# Shaping a minibinder around an exposed methionine

A methionine sits on a short helix of the target, a catechol 2,3-dioxygenase-like lactoylglutathione lyase family enzyme from the Terrabacteria group. Its flexible, oily side chain is flanked by loops rich in proline and glycine. A 92-residue helical minibinder was modelled against this site, and a script tried mutations on the best design so far, the current lead. All structures and binding outcomes here came from prediction, not experiment.

Target sequence: MARDVQITFDCADPAALAAFWAEALGYRLQDPPGGFASWDEALDAMGVPPESRNDASAVVDPGGAGPRLFFQRVPEGKKAKNRVHLDVRAAPGLDGDERMAALEAEADRLASHGATRLQRQDPKPPLGAGHIVMADPEGNEFCLD

Starting binder: GLSEEARELAEAIREELKGKSAEEKKEFFRGQFRALFSAIPEDSSEEELELYIEAAKGILLIMLNPMGFSDRQIDRLARRMVRYQAYRKKNQ

A model of the two together, with the target as the first chain:
Amino acid sequence: MARDVQITFDCADPAALAAFWAEALGYRLQDPPGGFASWDEALDAMGVPPESRNDASAVVDPGGAGPRLFFQRVPEGKKAKNRVHLDVRAAPGLDGDERMAALEAEADRLASHGATRLQRQDPKPPLGAGHIVMADPEGNEFCLD
Amino acid sequence: GLSEEARELAEAIREELKGKSAEEKKEFFRGQFRALFSAIPEDSSEEELELYIEAAKGILLIMLNPMGFSDRQIDRLARRMVRYQAYRKKNQ
Repeated sequence: MARDVQITFDCADPAALAAFWAEALGYRLQDPPGGFASWDEALDAMGVPPESRNDASAVVDPGGAGPRLFFQRVPEGKKAKNRVHLDVRAAPGLDGDERMAALEAEADRLASHGATRLQRQDPKPPLGAGHIVMADPEGNEFCLD
Repeated sequence: GLSEEARELAEAIREELKGKSAEEKKEFFRGQFRALFSAIPEDSSEEELELYIEAAKGILLIMLNPMGFSDRQIDRLARRMVRYQAYRKKNQ
């Protein structure tokens, strides 16, 4: 029996990083609990101080199928390459030059949202399809493939 | 893991909320947190705060667990909330 997973990012700015990943995945910021009109209203009710309101954030798949991403503020900065990264399927159903063009377009789009291009791996037919290595706004590596 | 006390409180809250509208649930949660924070003594020890932290976890379990918050995330939030409110009472 398969189990659900949640992915957690330790980060400096949960709200900003959550917004980036919502854009990258077609996810949305998680809505507040039912009945509350905003997270500020919910956090007021919970007694959370204003200075702590960006201590965490989350994004969800609007379709319900993908894992929730949770972002939590930590004081430590990134010191080395991440040992785990996400592969974003940015060109489903496409092959060859059309696929790489779609990945390049997505890389450009995400760069306008604060990502950084790190490397492109060219296709090596018949098995190597190519990919683009990116960093999110906090330097976490991920791939477009 | 949640303690038995937090789980028991969560079950009681879940039963209380059956059939309520979203607006009624919102007002219920507002009331629960207000009552919880009112009950924290002005000079609580860390041991005394654990009771309030467990109560907060029970409330948060019902409020946030269906949204995907894990037990660990709920525990961390409950501790931050209760310690902040205790700090405010000590420094007023």

At the start, binder residues Phe33, Phe37, Met63, Leu77 and Met81 surrounded that methionine, target Met46. The binder's helix 2 also reached target Gly35, Phe36 and Glu41, while helix 4 ran from target Phe70 to Pro49. The loop between helices 3 and 4 lay against target Gln30, Trp39 and Arg68.

## The flanks on helices 2 and 4

Trial 1, p.Glu23Tyr + p.Lys26Phe, ranked worse than the starting design. Phe26 still lay against target Gly35 and Phe36, but neither it nor binder Arg30 formed a salt bridge with target Glu41. Tyr23 found no lasting partner. The new rings may have offered too little in exchange for the lost polar contacts.

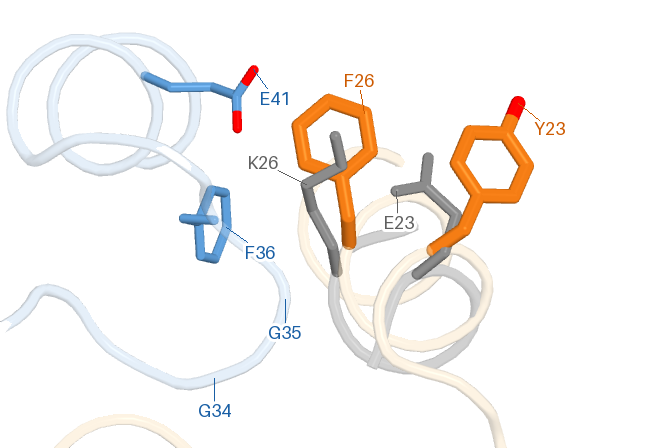
Binder mutations p.Glu23Tyr + p.Lys26Phe, with old side chains in gray, new ones in orange, and target Gly34, Gly35, Phe36 and Glu41 in blue. These views use one predicted model apiece and draw its polar contacts as dashes; the text follows the consensus of the predictions, so the two can differ.

In trial 2, p.Arg30Asn + p.Leu77Tyr, the modelled interface deteriorated. Asn30 rested on target Phe36 instead of pairing with Glu41, and Tyr77 gave up leucine's contact with target Met46. The binder's loop also lost hydrogen bonds. Either mutation could have been responsible.

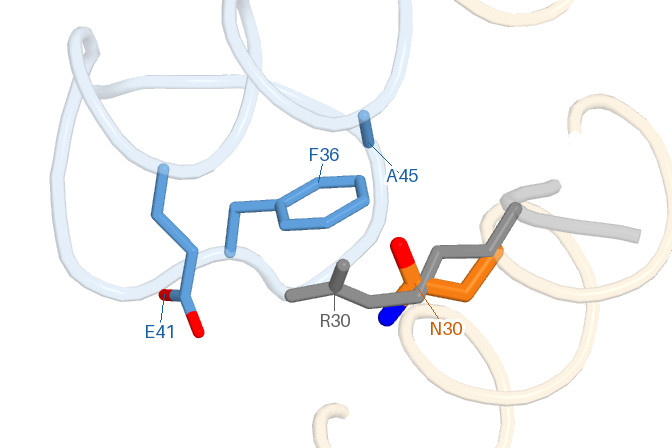
The p.Arg30Asn mutation beside target Phe36, Glu41 and Ala45.

Trial 3 tried p.Glu23Gln + p.Leu77Ile and ranked about the same, so the starting design stayed. Position 23 still only grazed target Gly35. Ile77 had less contact with target Met46 than leucine did, suggesting that close packing there was dispensable.

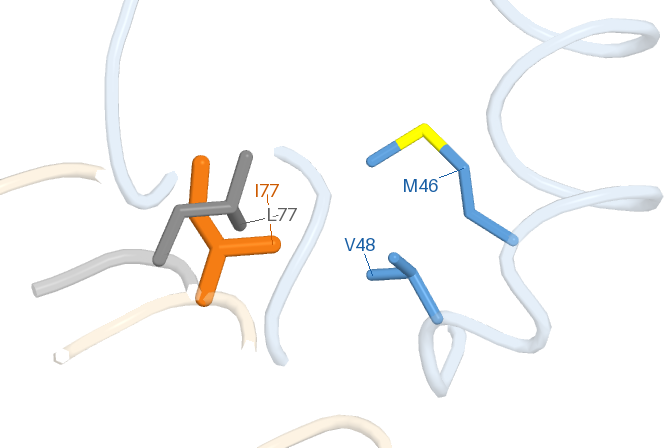
The p.Leu77Ile mutation near target Met46 and Val48.

With p.Gln73Ala + p.Ala86Leu, trial 4 also left the ranking essentially unchanged. The short Ala73 no longer reached target Phe70, and position 86 remained off the interface. The same loop contacts disappeared as in trial 2, so their loss alone probably did not explain that earlier setback.

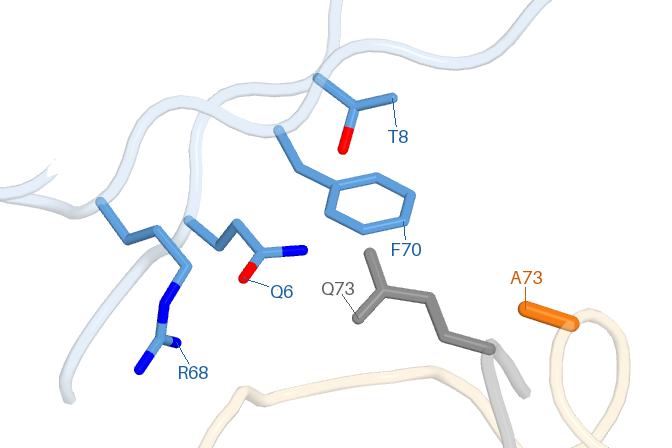
The p.Gln73Ala mutation with target Gln6, Thr8, Arg68 and Phe70.

Trial 5, p.Lys26Arg + p.Gly68Glu, was predicted to bind better and became the current lead. Arg26 hydrogen-bonded to the backbone of target Gly34 and Gly35, which is accessible because glycine has no side chain. Glu68 formed a salt bridge with target Arg68, and binder Phe29 settled against target Gly34 and Phe36. Either mutation could have supplied the gain, which came despite the loss of the salt bridges to target Glu41.

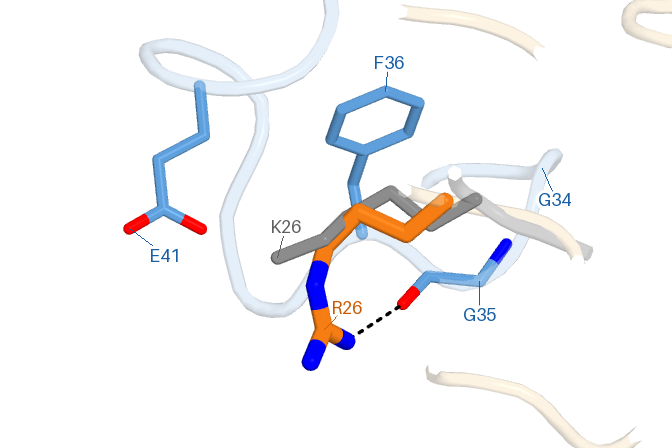
The p.Lys26Arg mutation alongside target Gly34, Gly35, Phe36 and Glu41.

Trial 6 added p.Gln73Leu + p.Arg80Lys, and the modelled interface improved. Gln73, by then hydrogen-bonded to target Gln72, gave way to a leucine that lay against target Phe70, a natural partner for a nonpolar side chain. Lys80 kept the salt bridge to target Asp55 and also touched Pro49. Both mutations were carried forward, their separate contributions unknown.

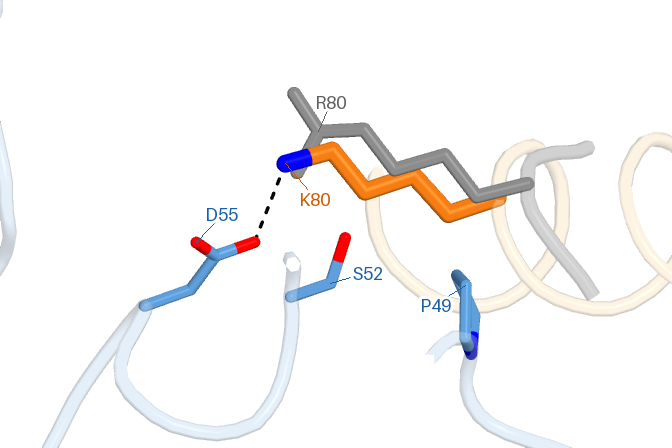
The p.Arg80Lys mutation near target Pro49, Ser52 and Asp55.

In trial 7, p.Arg26Thr + p.Phe29Tyr ranked level with the current lead and was not kept. Thr26 lost arginine's hydrogen bonds but still covered target Gly35 and Phe36, while Tyr29 made the same contacts as phenylalanine. Those hydrogen bonds seemed optional, at least alongside Tyr29.

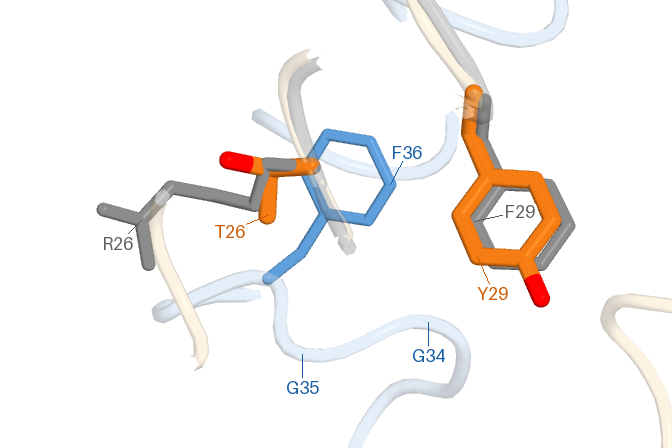
The p.Arg26Thr + p.Phe29Tyr pair with target Gly34, Gly35 and Phe36.

## Around target Met46

Trial 8, p.Met63Leu + p.Met81Trp, ranked far worse, and the binder could not be placed reliably. In the current lead, Met63 touched target Pro33, Gly34, Phe36 and Met46, while Met81 met target Met46 and Val48. A branched leucine or bulky tryptophan may have fitted poorly where a flexible methionine had been.

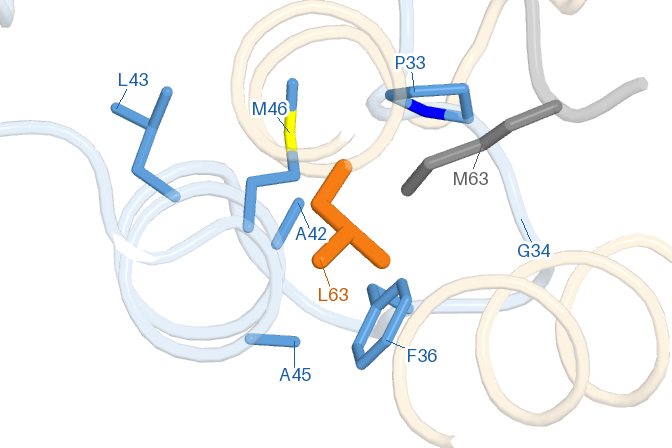
The p.Met63Leu mutation overlaid on the earlier pose, among target Pro33, Phe36, Ala42, Leu43 and Met46.

Trial 9 used p.Met63Leu + p.Met81Ser and was likewise predicted to bind far worse, with no dependable binding arrangement. The shared Leu63 was an obvious suspect. However, tryptophan could have been too large for position 81 and serine too small and polar, so the cause remained open.

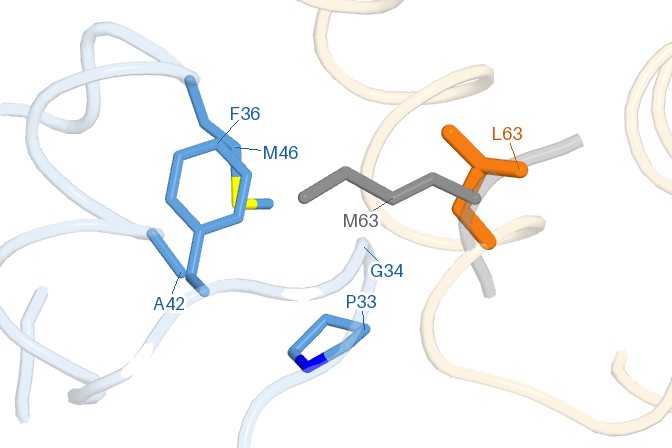
The p.Met63Leu mutation superimposed on the earlier pose, with target Pro33, Gly34, Phe36, Ala42 and Met46.

After p.Arg26Asn + p.Phe33Met in trial 10, the modelled interface deteriorated sharply. Asn26 kept most of arginine's contacts, although the binder drew away from target Gly34. Met33 still touched target Ala45 and Met46. These modest changes did not explain so large a drop.

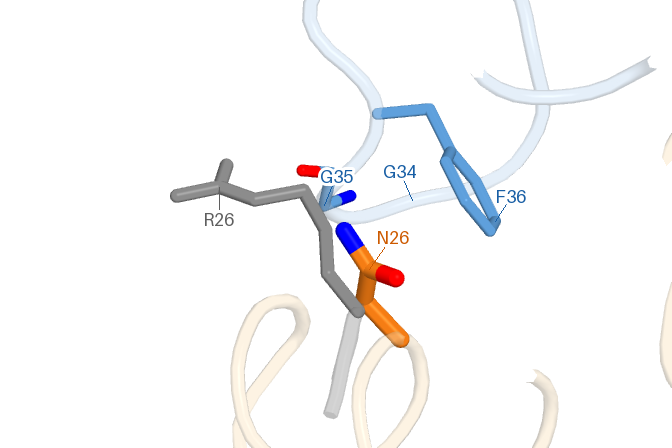
The p.Arg26Asn mutation beside target Gly34, Gly35 and Phe36.

## The target's proline-rich loops and the helix between them

Trial 11, p.Lys80Arg + p.Tyr84Trp, ranked worse. Arg80 preserved the salt bridge to target Asp55 but not the contact with Pro49. Trp84 covered target Pro49 and Pro50 but, unlike tyrosine, missed Val48. The larger side chains seemed to follow this loop less closely.

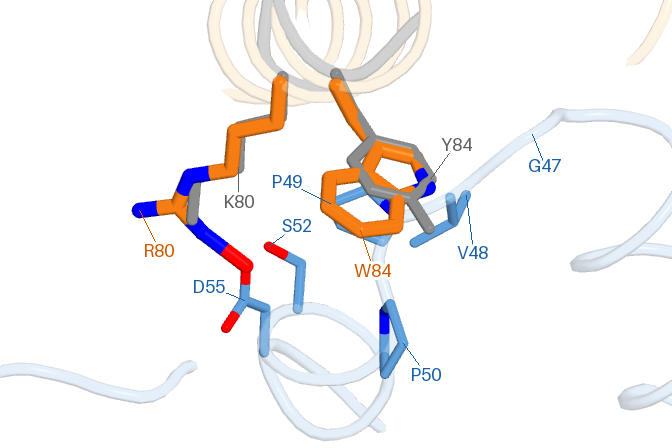
The p.Lys80Arg + p.Tyr84Trp pair with target Val48, Pro49, Pro50 and Asp55.

Trial 12 introduced p.Lys25Ile + p.Tyr84Lys and was predicted to bind much worse, leaving the binder's placement uncertain. Lys25 had only brushed the target, whereas Tyr84 had covered target Val48, Pro49 and Pro50. Aromatic faces stack well on prolines, making the lost ring the likelier cause.

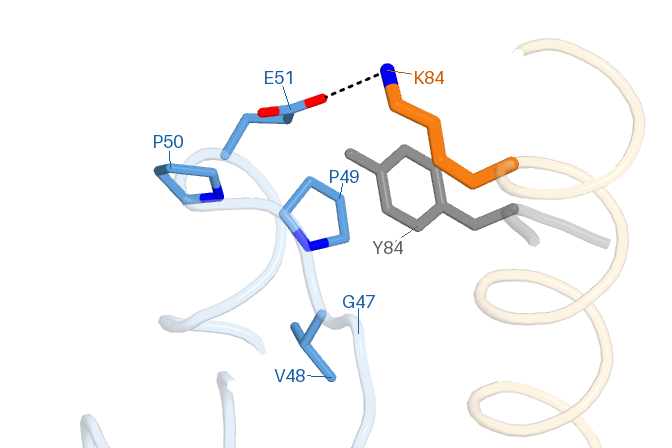
The p.Tyr84Lys mutation beside target Val48, Pro49, Pro50 and Glu51.

In trial 13, p.Arg26Pro + p.Met81Phe ranked far worse and yielded no trustworthy complex. Proline lacks the backbone hydrogen that helices rely on and may have distorted helix 2 beside target Gly34 and Gly35. Phe81 could also have crowded target Met46 and Val48.

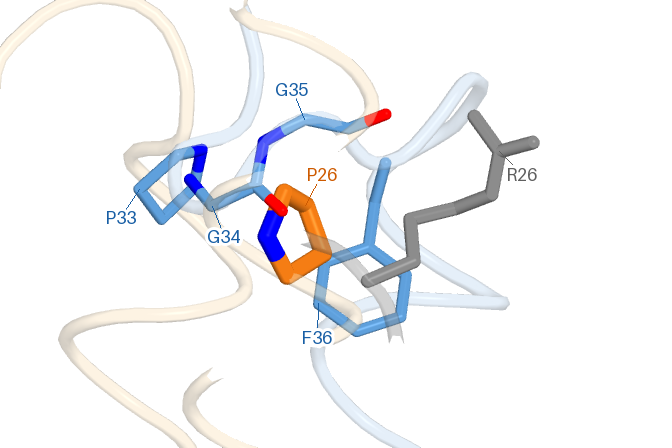
The p.Arg26Pro mutation laid over the earlier pose, near target Pro33, Gly34, Gly35 and Phe36.

Trial 14, p.Phe33Tyr + p.Lys80Ile, was predicted to bind far worse, again without a reliable placement. Tyrosine may have pushed a polar hydroxyl into the snug contact with target Ala45 and Met46. Isoleucine, meanwhile, had no charge to offer target Asp55.

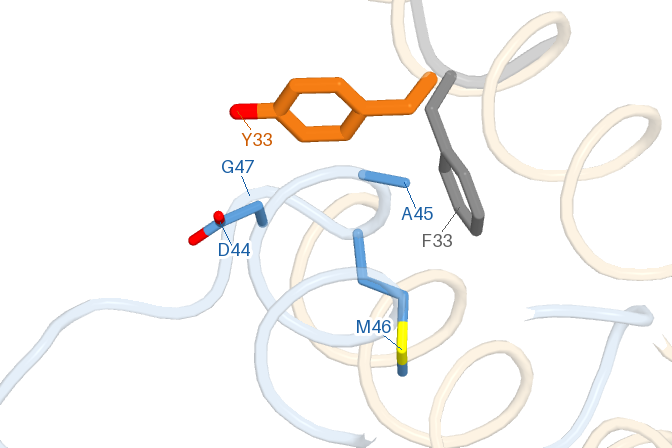
The p.Phe33Tyr mutation overlaid on the earlier pose, beside target Asp44, Ala45, Met46 and Gly47.

## The binder's loop and the neighboring core

With p.Glu68Asp + p.Gln85Leu in trial 15, the modelled interface deteriorated greatly. In the current lead, Glu68 hydrogen-bonded to target Gln30 and, through its backbone, to target Arg68. The shorter Asp68 scarcely reached that arginine. Leu85 could not replace glutamine's hydrogen bond to the backbone of target Gly47, so either loss may have mattered.

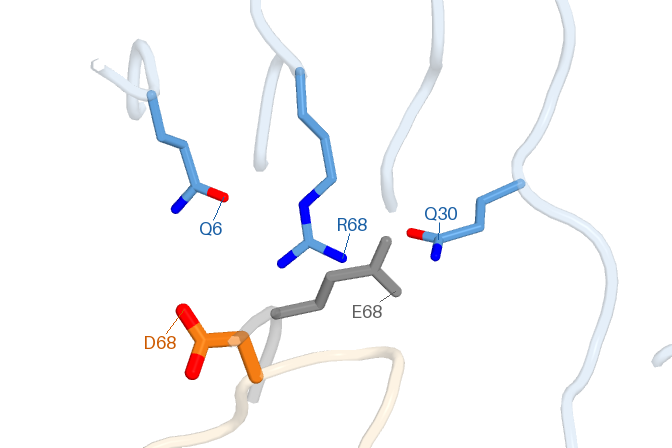
The p.Glu68Asp mutation with target Gln6, Gln30 and Arg68.

Trial 16, p.Met63Ile + p.Lys80Gln, ranked worse. Ile63 still touched target Pro33 and Gly34 but fell short of Phe36 and Met46. Gln80 replaced the salt bridge with hydrogen bonds to target Ser52 and Asp55. Together with the leucine variants, this suggested that methionine's reach mattered at position 63, though it was never changed alone.

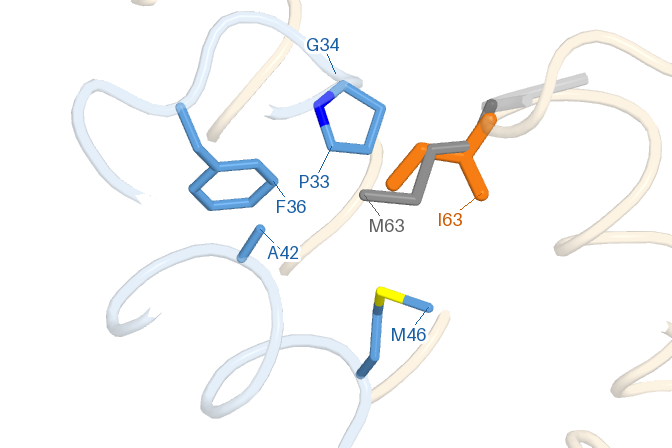
The p.Met63Ile mutation among target Pro33, Gly34, Phe36 and Met46.

In trial 17, p.Ala22Gln + p.Phe33Met was predicted to bind far worse. Gln22 stayed on target Gly35 and Met33 on target Ala45 and Met46, while some packing loosened elsewhere. Met33 had now accompanied a steep fall with different partner mutations, suggesting that this surface favored phenylalanine's flat, rigid ring.

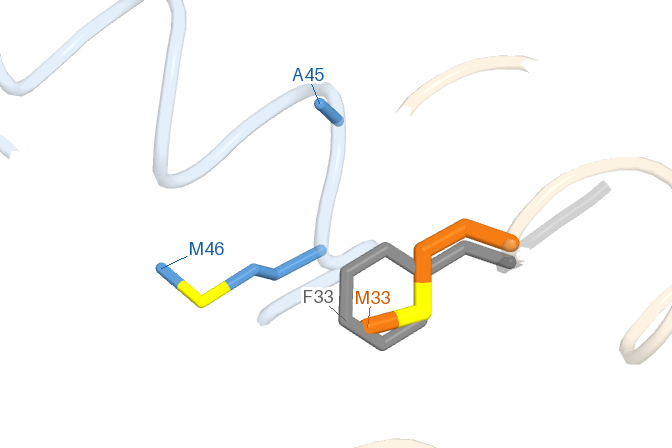
The p.Phe33Met mutation against target Ala45 and Met46.

Trial 18 brought p.Glu68Gly + p.Phe69Tyr, and the modelled interface improved, making this the current lead. The restored Gly68 made a backbone hydrogen bond to target Gln6. Phe69 had only skimmed target Gln30 and Arg68, but Tyr69 rested on target Ala56 and Phe70. The backbones of binder Pro66 and Met67 gained bonds to target Arg68 and Gln30, respectively. Glycine's flexibility, the new ring position or both may have helped reseat the loop.

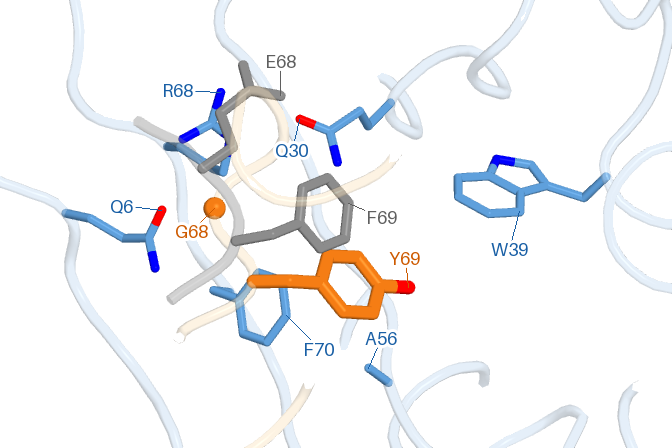
The p.Glu68Gly + p.Phe69Tyr pair with target Gln6, Gln30, Trp39, Ala56, Arg68 and Phe70.

Trial 19, p.Ala22Glu + p.Leu73Met, ranked about the same and was not adopted. Glu22 leaned on target Gly35, Met73 reached target Gln72 as well as Phe70, and binder Arg30 regained its salt bridge to target Glu41. Binder Leu64 slipped off target Pro33, and the added contacts brought no clear net benefit.

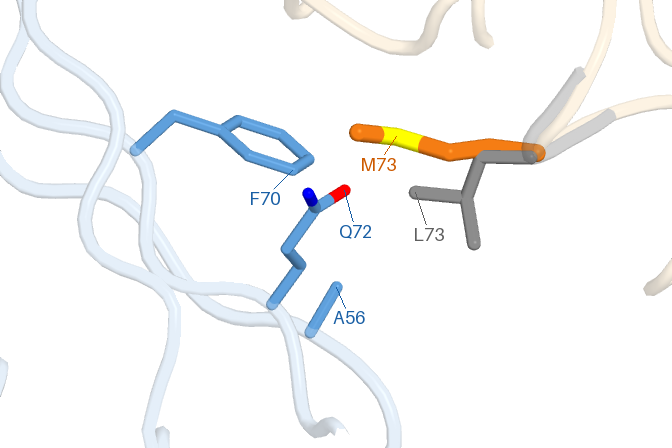
The p.Leu73Met mutation near target Ala56, Phe70 and Gln72.

## The whole interface

The best design came from trial 18. It ranked far better than the start and had a confidently predicted interface. It carried p.Lys26Arg + p.Phe69Tyr + p.Gln73Leu + p.Arg80Lys, with position 68 back at its original glycine.

Final binder: GLSEEARELAEAIREELKGKSAEEKREFFRGQFRALFSAIPEDSSEEELELYIEAAKGILLIMLNPMGYSDRLIDRLARKMVRYQAYRKKNQ

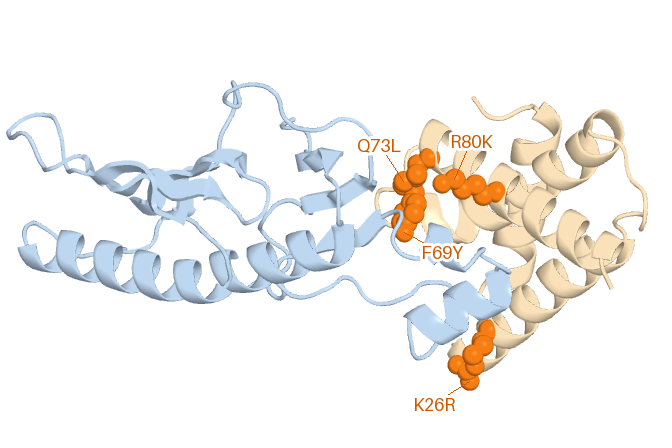
The final complex, with the target in pale blue, the binder in pale orange, and side chains that differ from the start as orange spheres.

The predictions favored a nonpolar cradle for target Met46, built from binder Phe33, Phe37, Leu60, Met63 and Met81. Phenylalanine at 33 and flexible methionines at 63 and 81 appeared especially worth keeping. Every variant that replaced one ranked worse or far worse, though always alongside another mutation.

Around that core, the models preferred Tyr84 over the target's Pro49 and Pro50, a positive Lys80 beside target Asp55, and a hydrogen-bonding Gln85 at target Gly47. Binder Arg26 and an aromatic residue at 29 suited the target's Gly34 to Phe36 stretch. Aromatic Tyr69 and a nonpolar side chain at 73 covered target Phe70, while the binder's loop laid Met67 against target Trp39 and offered its backbone to target Gln6, Gln30 and Arg68.

The predictions gave little reason to pursue salt bridges to target Glu41. They argued against proline at binder position 26, lysine in place of the ring at 84, branched side chains at 63, and changes of size or shape at 33 and 81.